The site on this target, a YCII-related domain-containing protein from Heterotrichida, posed a problem of mixed chemistry. A helical stretch set alanines, a glycine and a proline among long charged side chains, while nearby loops added two aspartates, a glutamine and an isoleucine. A binder had to accommodate both signs of charge alongside small nonpolar patches.

Target sequence: MLQSSLQRFKHYLLTYKYVADMAAKRGPHREAHIAYAKAFEPKGLLLGGALQDPIDSGILLFDSDEATVKEYARNDPYTKNGLVTDFTVREIMLAFGTIKPK

Starting binder, a nanobody: EVQLVESGGGLVQPGGSLRLSCTTSTSGYRIYLNGWYRQAPGKQRELVASISKDDSKVYADSMKGRFTISRDNARNTVFLEMNNLTTEDTAVYYCNADALDRRGYDLDYWGQGTQVTVSS

A model of the two together, with the target as the first chain:
């Protein structure tokens, strides 16, 4: 009964490519970016962070639909301020770990 | 946690120089980036310069050639040397540190700021 009437969102990996010197250049925009991301935690953003040494990529995991994730990326303060040079959205099949869909 | 204390601000005439200092202390955190920001009245905070743990440096374009960021690891101090100052450099200058806690979470810390005033 429960399974037949429920539609679950898929999981998507959003990957950003950042401009050179992102650690320094993101400074003026970081507060807005974090606030934007936090507003999406109840809307399916499960995890987010940046790769280190150097900071050249962002990784975000969503429990949402693909269109929502693409719109998230387009409206991100980092994107709007020219810090994101490209992004990709790909479905990821969750297999293991401690982060689970709600 | 990370604590930051700025010093070296003050009043200076146009064309003058100042050296700002930021003494850092940390307990169990790994600082990977130090920076200097400034905020003039009615303006947004803007990056001035940053220095990474490997001594890579970034300067905002408007500070090109006039400002130098450096670090003395033995004294846990980051410096901003400001030369050829103009009235447009009048602002509160903030020291900043980005750090990883022991869990790998990315955190930022700010000092209280030091006033720099450039006027005749």
């Amino acid at each position: 009964m429960l399974q037949s009437s429920l539609q679950r969102f898929k999981h998507y990996l959003l990957t950003y490519k950042y401009v050179a010197d992102m650690a320094a250049k993101r400074g003026p925009h970081r507060e807005a970016h974090i606030a934007y991301a936090k507003a999406f935690e109840p809307k399916g953003l499960l995890l987010g962070g940046a790769l280190q040494d150097p900071i050249d990529s962002g990784i975000l995991l969503f429990d949402s639909d693909e269109a929502t994730v693409k719109e998230y990326a387009r409206n991100d303060p980092y994107t709007k301020n020219g810090l994101v040079t490209d992004f990709t959205v790909r479905e990821i099949m969750l297999a293991f770990g401690t982060i689970k869909p709600k | 946690e990370v604590q930051l204390v700025e010093s070296g601000g003050g009043l200076v005439q146009p064309g003058g120089s100042l050296r700002l200092s930021c003494t850092t202390s940390t307990s169990g955190y790994r600082i990977y980036l130090n920076g200097w920001y400034r905020q003039a009245p009615g303006k947004q905070r803007e990056l001035v310069a940053s220095i990474s743990k490997d001594d890579s440096k970034v300067y905002a374009d408007s500070m090109k050639g006039r400002f130098t960021i450096s670090r003395d690891n033995a004294r846990n101090t980051v410096f901003l040397e400001m030369n050829n100052l103009t009235t447009e450099d009048t602002a509160v200058y903030y020291c900043n540190a980005d750090a990883l806690d022991r869990r790998g979470y990315d955190l930022d810390y700010w000092g209280q700021g030091t006033q720099v005033t450039v006027s005749s």

All structures and outcomes here are model predictions, untested by experiment. Residues are numbered sequentially along each chain, without an antibody numbering scheme. Each variant was built on the baseline, the best design up to that point, and compared with it. The starting design had no reliably modelled binding position.

## Val58 to Ile, Leu100 to Tyr

With Val58 to Ile in CDR2 and Leu100 to Tyr in CDR3, the predicted interface was poorer than the baseline's. Both side chains grew, but neither design docked convincingly, so no contacts could explain the difference.

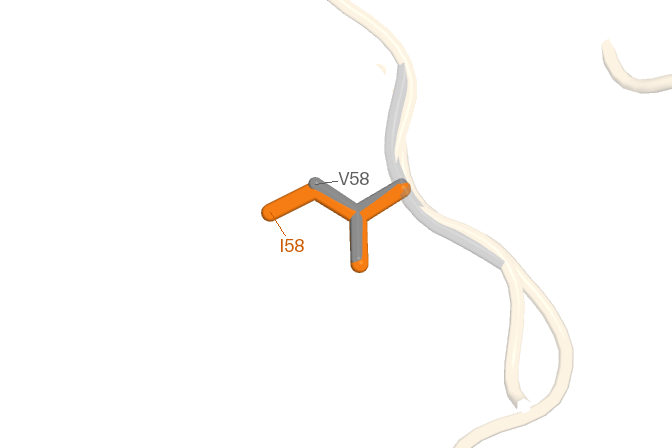
Val58 to Ile, with the old binder laid onto the new pose and no target residue near enough to draw; close-ups show old side chains in gray, new ones in orange and target residues in blue. Here and below, any dashes link polar atoms that lie close in one sampled model; the text counts only contacts that most of the models share.

## Asp106 to Glu

According to the prediction, the variant with Asp106 to Glu in CDR3 bound worse than the baseline. The substitution kept the negative charge and extended its reach by one carbon. The pose remained uncertain, leaving the cause open.

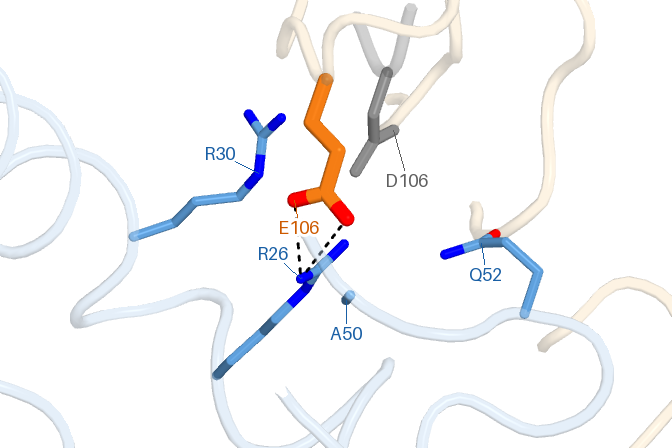
Asp106 to Glu, shown with target Arg26, Arg30, Ala50 and Gln52.

## Leu33 to Ile, Asp106 to Ser

Combining Leu33 to Ile in CDR1 with Asp106 to Ser gave a predicted looser partner for the target. One substitution moved a branch closer to the backbone and the other removed a charge. Without a dependable pose, neither could be interpreted, and the starting design remained the baseline.

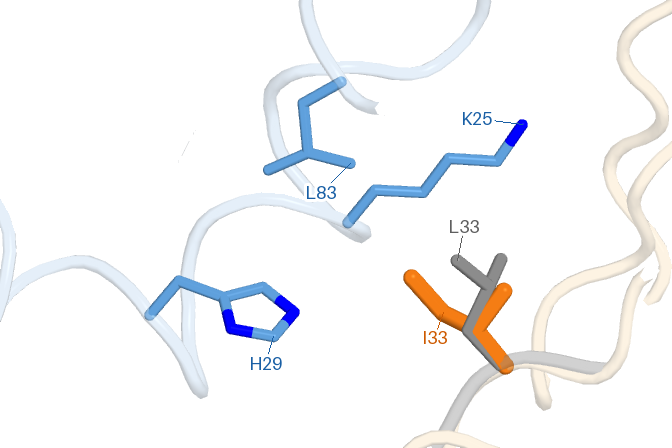
Leu33 to Ile, with the old binder laid onto the new pose, shown with target Lys25, His29 and Leu83.

## Asn34 to Val, Ser56 to Lys, Asp108 to Ser

The variant carrying Asn34 to Val in CDR1, Ser56 to Lys in CDR2 and Asp108 to Ser in CDR3 was expected to bind more tightly than the baseline. A defined pose now emerged. Lys56 formed a salt bridge with target Asp21, Ser108 lay against target Arg30, and Val34 made no consistent contact with the target.

The new contacts may have helped settle the binder, or Val34 may have acted indirectly through the nanobody's own structure. Their contributions could not be separated, and all three substitutions were carried forward.

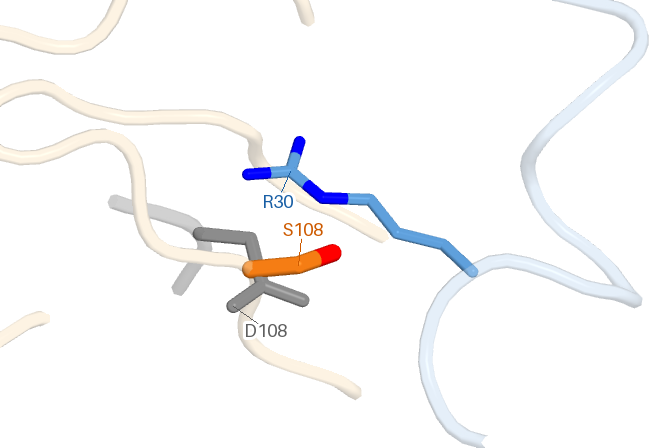
Asp108 to Ser, shown with target Arg30.

## Asp106 to Arg

Per the model, Asp106 to Arg moved binding downward from the new baseline. Asp106 had formed salt bridges with target Arg26 and Arg30, plus a backbone hydrogen bond to Arg30. The variant no longer had a trustworthy pose, plausibly because a third positive side chain was unwelcome beside two arginines.

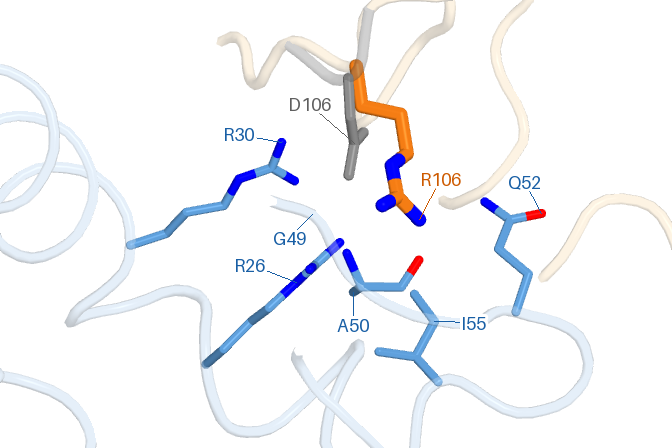
Asp106 to Arg, laid onto the earlier design's pose, shown with target Arg26, Arg30, Gln52 and Ile55.

## Tyr29 to Ser, Leu33 to Tyr

After Tyr29 to Ser and Leu33 to Tyr, both in CDR1, the modelled binder held the target more tightly than the baseline did. Position 29 had no lasting target contact in either form. Leu33 had rested on target Ala23, whereas Tyr33 covered Ala24 and Gly27. Such small residues leave a helix surface exposed, which can suit a flat aromatic ring.

Elsewhere, binder Tyr32 gained packing on target Ala23 and a hydrogen bond to Arg30, and framework Tyr37 hydrogen-bonded to the target's Gly27 backbone. Binder Leu47 left target Ala24, Val58 left Asp21, and Asp98 lost its salt bridge with Arg26. Tyr33 seemed the likelier cause of the gain, though this variant did not isolate it. Both substitutions joined the baseline.

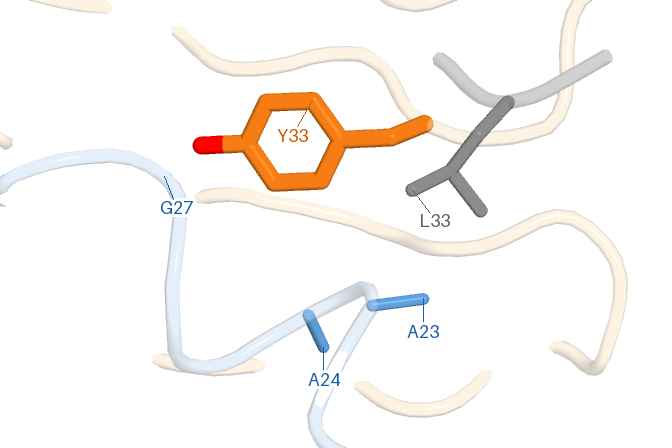
Leu33 to Tyr, shown with target Ala23, Ala24 and Gly27.

## Ser29 to Phe, Lys56 to Ser, Asp98 to Ala

With Ser29 to Phe, Lys56 to Ser and the CDR3 substitution Asp98 to Ala, the predicted interface was far poorer than the baseline's. Ser29 had made no regular target contact, but Lys56 had packed and paired with target Asp21, as Asp98 had with Arg30. The variant could not be placed with confidence. Removing two salt-bridge partners was a reasonable explanation, although the added phenylalanine could also have contributed.

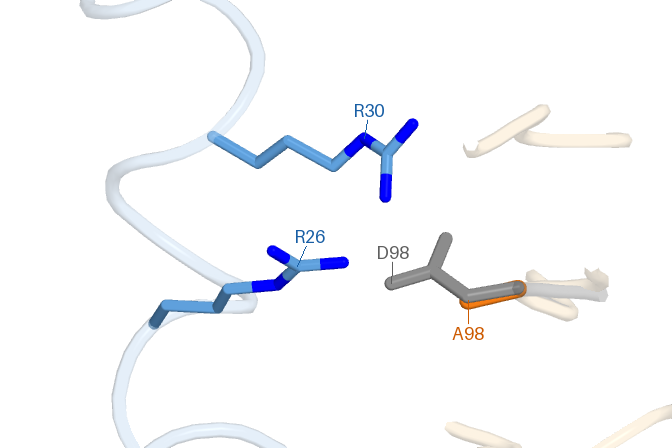
Asp98 to Ala, laid onto the earlier design's pose, shown with target Arg26 and Arg30.

## Ser50 to Lys

The prediction had the Ser50 to Lys variant binding far worse than the baseline. This CDR2 serine had only grazed target Ala24, and with lysine there the pose became unreliable. A long, charged side chain probably found too little room against the helix, showing that a lightly contacting position need not be free space.

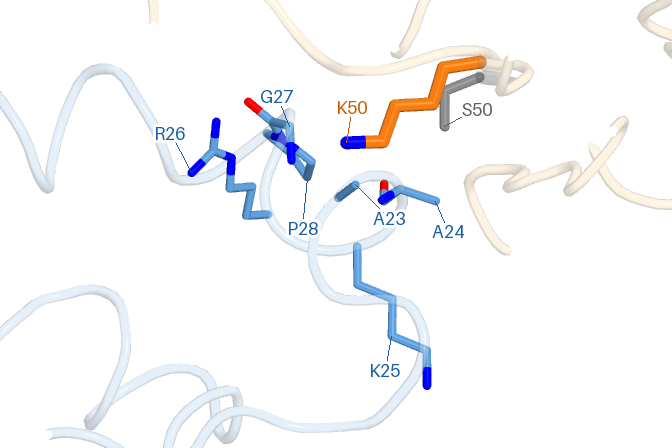
Ser50 to Lys, laid onto the earlier design's pose, shown with target Ala23 through Pro28.

## Lys56 to Glu, Lys57 to Thr

Introducing Lys56 to Glu and Lys57 to Thr in CDR2 made the binder a tighter predicted partner than the baseline. Glu56 still packed against target Asp21, but the salt bridge gave way to two negative charges close together. Position 57 had no persistent target contact before or after.

Binder Ser50 gained a hydrogen bond to the target's Ala24 backbone, and Val58 gained packing on Lys25. Tyr32 lost its contacts with target Ala23 and Arg30, and Asp98 stopped packing on Arg30. The local charges did not explain the improvement. CDR2 may have seated better on the helix, or shedding two lysines may have eased its approach to a basic patch. Both substitutions were kept.

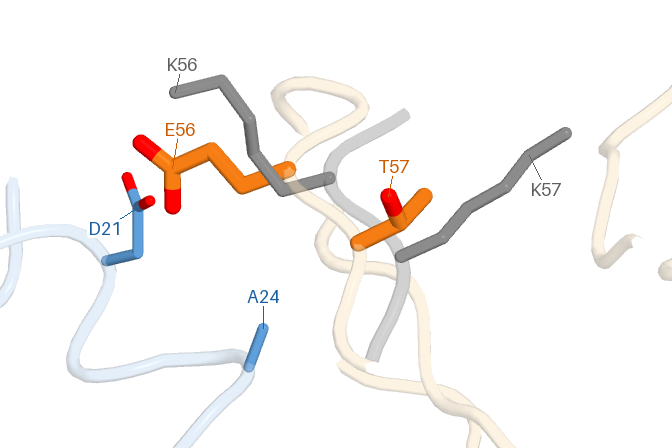
Lys56 to Glu and Lys57 to Thr, shown with target Asp21 and Ala24.

## Tyr32 to Asp, Lys53 to Ser, Leu107 to Phe

A variant with Tyr32 to Asp, Lys53 to Ser and Leu107 to Phe, one in each CDR, was expected to bind far more weakly than the baseline. Tyr32 had hydrogen-bonded to target Arg26 and packed on Arg26 and Ile55. Lys53 had formed a salt bridge with target Asp53, while Leu107 had just brushed Arg30. No credible pose remained. Losing both the ring and the ion pair probably mattered, but no single substitution could be blamed.

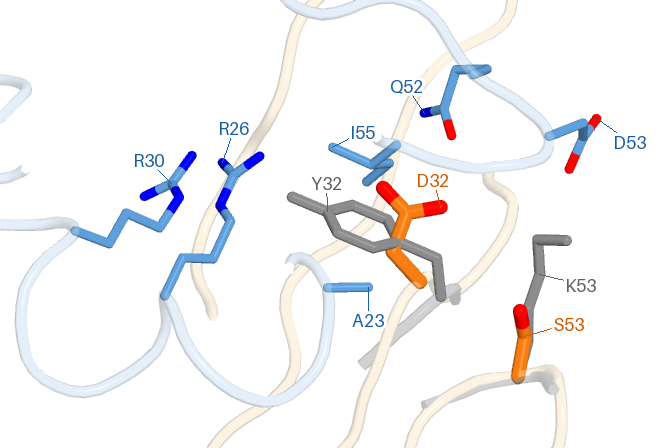
Tyr32 to Asp and Lys53 to Ser, laid onto the earlier design's pose, shown with target residues including Arg26, Asp53 and Ile55.

## Tyr33 to Thr

In the model, Tyr33 to Thr sent binding sharply downward from the baseline. Thr33 made a hydrogen bond to the backbone of target Ala23 in place of the ring's packing on Ala24 and Gly27. This single substitution suggested that broad coverage of the helix was worth much more than one polar contact.

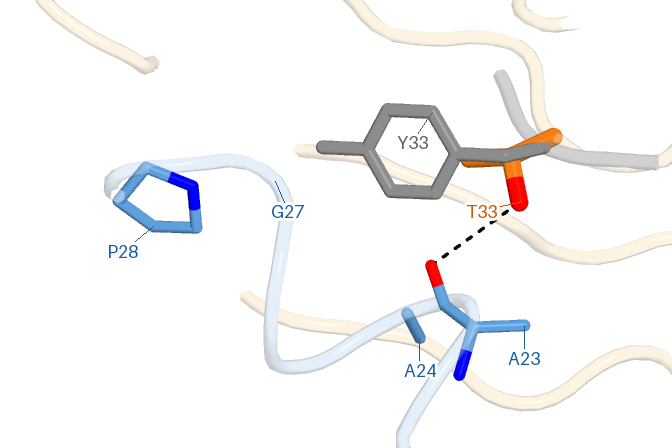
Tyr33 to Thr, shown with target Ala23, Ala24, Gly27 and Pro28.

## Asp106 to Asn

After Asp106 to Asn, the binder was predicted to hold on far more loosely than the baseline. Asp106 had still been bridging target Arg26 and Arg30, with its backbone hydrogen bond to Arg30 intact, whereas the variant had no well-defined pose. Asparagine is nearly the same size but neutral, so the charge appeared essential. The earlier glutamate result hinted that length mattered too, although it came from a design with no settled pose.

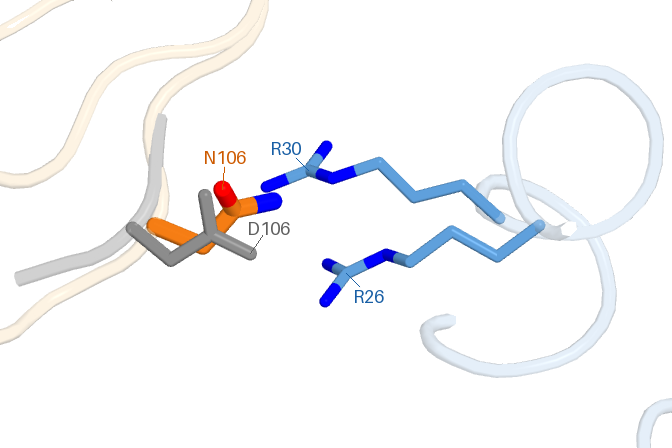
Asp106 to Asn, laid onto the earlier design's pose, shown with target Arg26 and Arg30.

## Tyr32 to Glu

Tyr32 to Glu produced a predicted interface far poorer than the baseline's. The tyrosine's contacts with target Arg26 and Ile55 disappeared, and Glu32 found no stable replacement. The pose shifted as well: binder Tyr33 slid from target Ala24 and Gly27 to Ala23, while Tyr37 moved its hydrogen bond from the Gly27 backbone to that of Ala24 and packed on Gly27. Although an acid might seem a natural match for arginine, this position apparently needed the ring's packing surface.

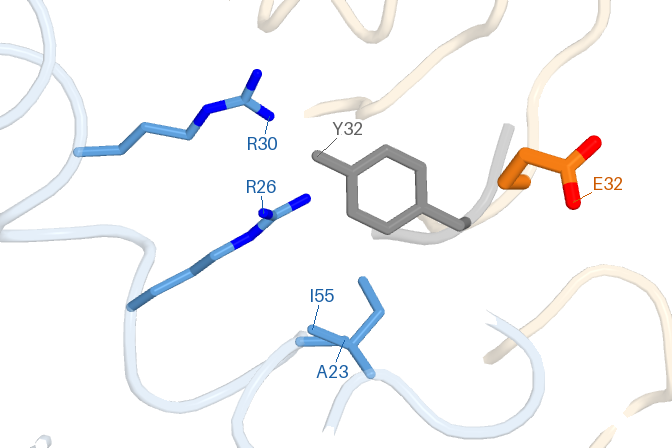
Tyr32 to Glu, shown with target Ala23, Arg26, Arg30 and Ile55.

## Asp98 to Val, Asp106 to Thr

According to the model, the variant with Asp98 to Val and Asp106 to Thr bound far worse than the baseline. Asp98 had paired with target Arg30, and Asp106 with both Arg26 and Arg30. With two neutral, branched side chains in their place, the docking became uncertain. The change at 106 could have been enough on its own, so this revealed little about position 98.

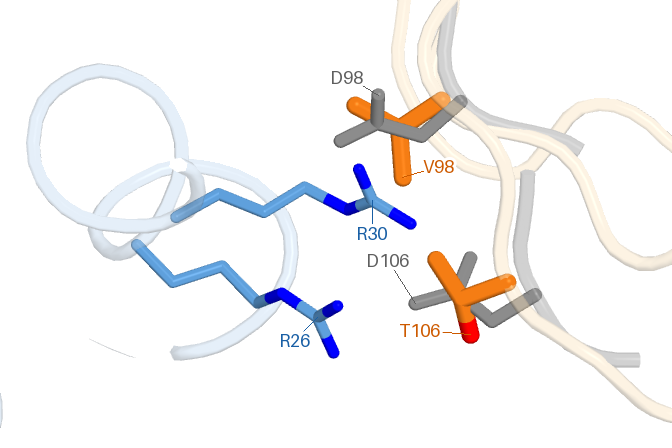
Asp98 to Val and Asp106 to Thr, laid onto the earlier design's pose, shown with target Arg26 and Arg30.

## Leu107 to His

Leu107 to His gave the target a tighter predicted partner than the baseline. Like leucine, histidine made only glancing contact with target Arg30. Binder Tyr32 lost its hydrogen bond to target Arg26, and Asp106 lost both its Arg26 salt bridge and its backbone hydrogen bond to Arg30. These contacts did not account for the gain, which may have reflected a change in how CDR3 was held. His107 entered the baseline.

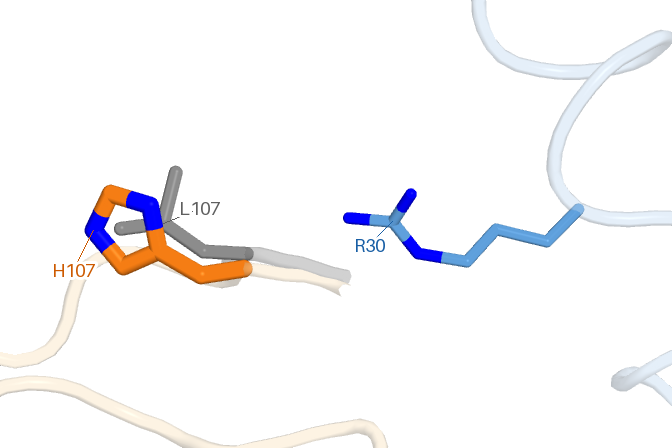
Leu107 to His, shown with target Arg30.

## Tyr33 to Asn, Glu56 to Lys

With Tyr33 to Asn and Glu56 to Lys, one would have expected far weaker binding than the baseline's. Asn33 scarcely reached target Ala23, giving up the packing on Ala24 and Gly27. Lys56 lost the glutamate's contact with target Asp21 and did not restore the former salt bridge.

In a shifted pose, binder Tyr37 and Ser50 lost their hydrogen bonds to the target backbone, and Tyr32 traded packing on target Arg26 for a hydrogen bond. New packing of Tyr37 on target Gly27 and Val58 on Asp21 evidently did not compensate. The result echoed Tyr33 to Thr, though the lysine's share was unresolved.

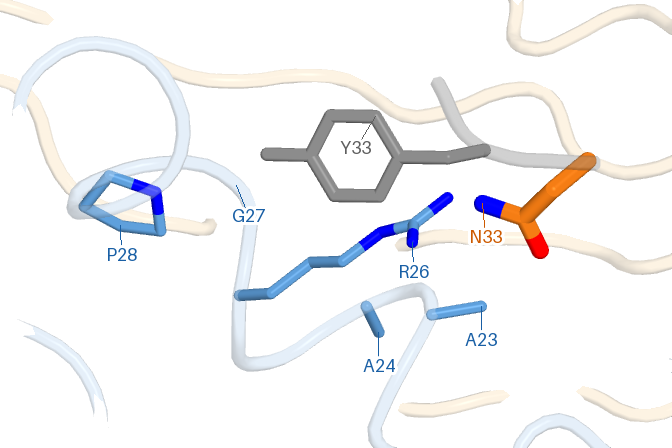
Tyr33 to Asn, shown with target Ala23, Ala24, Arg26, Gly27 and Pro28.

## Tyr33 to Ile, Ser52 to Leu

Modelled binding fell far below the baseline with Tyr33 to Ile and, in CDR2, Ser52 to Leu. Tyr33 had covered target Ala24 and Gly27, while Ser52 had lightly touched Ala23 and Ala24. The variant had no secure pose. Isoleucine may have been a poor stand-in for a flat ring, leucine may have crowded the alanines, or both.

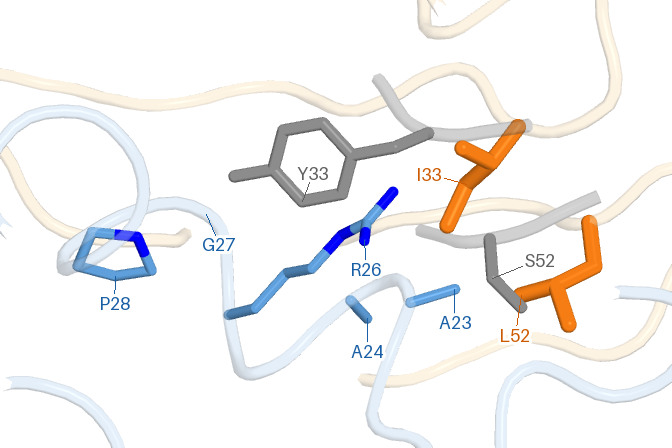
Tyr33 to Ile and Ser52 to Leu, shown with target Ala23, Ala24, Arg26, Gly27 and Pro28.

## Asp106 to Phe

After Asp106 to Phe, the predicted hold on the target was far looser than the baseline's. Asp106 had retained one salt bridge, with target Arg30, and replacing it left the pose undefined. Aromatic rings can stack on arginine, but here a bulky neutral side chain apparently could not do the work of a compact acid.

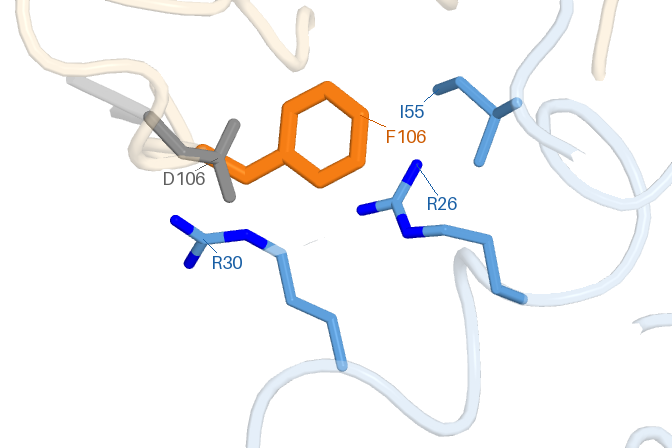
Asp106 to Phe, laid onto the earlier design's pose, shown with target Arg26, Arg30 and Ile55.

## The final design and what the target favors

The best design overall was the Leu107 to His variant, which also carried Ser29, Tyr33, Val34, Glu56, Thr57 and Ser108. It had a confidently modelled interface and was predicted to bind far better than the starting nanobody.

Final sequence: EVQLVESGGGLVQPGGSLRLSCTTSTSGSRIYYVGWYRQAPGKQRELVASISKDDETVYADSMKGRFTISRDNARNTVFLEMNNLTTEDTAVYYCNADALDRRGYDHSYWGQGTQVTVSS

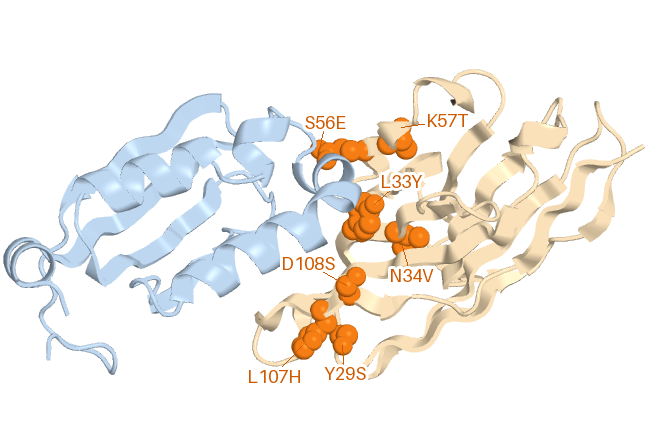
The final complex, with the target in pale blue, the binder in pale orange and side chains that differ from the start as orange spheres.

The predictions favored two aromatic side chains in CDR1: Tyr32 against target Arg26 and Ile55, and Tyr33 across Ala24 and Gly27. They also favored a short acid at binder position 106, facing target Arg30, and a small residue at 50, where serine hydrogen-bonded to the Ala24 backbone. Single substitutions supported each of these four positions.

Other contacts were less directly tested. Binder Asp98 ended up paired with target Arg26, and Lys53 with target Asp53. In the framework, Tyr37 hydrogen-bonded to the target's Gly27 backbone and joined Leu47 in packing on Pro28. Binder Val58 rested on target Ala24 and Lys25, Leu100 on Gln52, and Ser108 on Arg30. Histidine was preferred to leucine at 107 for unclear reasons, and a salt bridge from position 56 to target Asp21 appeared dispensable.

The predictions argued against replacing either CDR1 ring with a smaller or acidic side chain, neutralizing or reversing the charge at 106, and putting a long charged residue at 50. They favored flat rings and small side chains against the target's helix, with CDR3 aspartates to meet its arginines.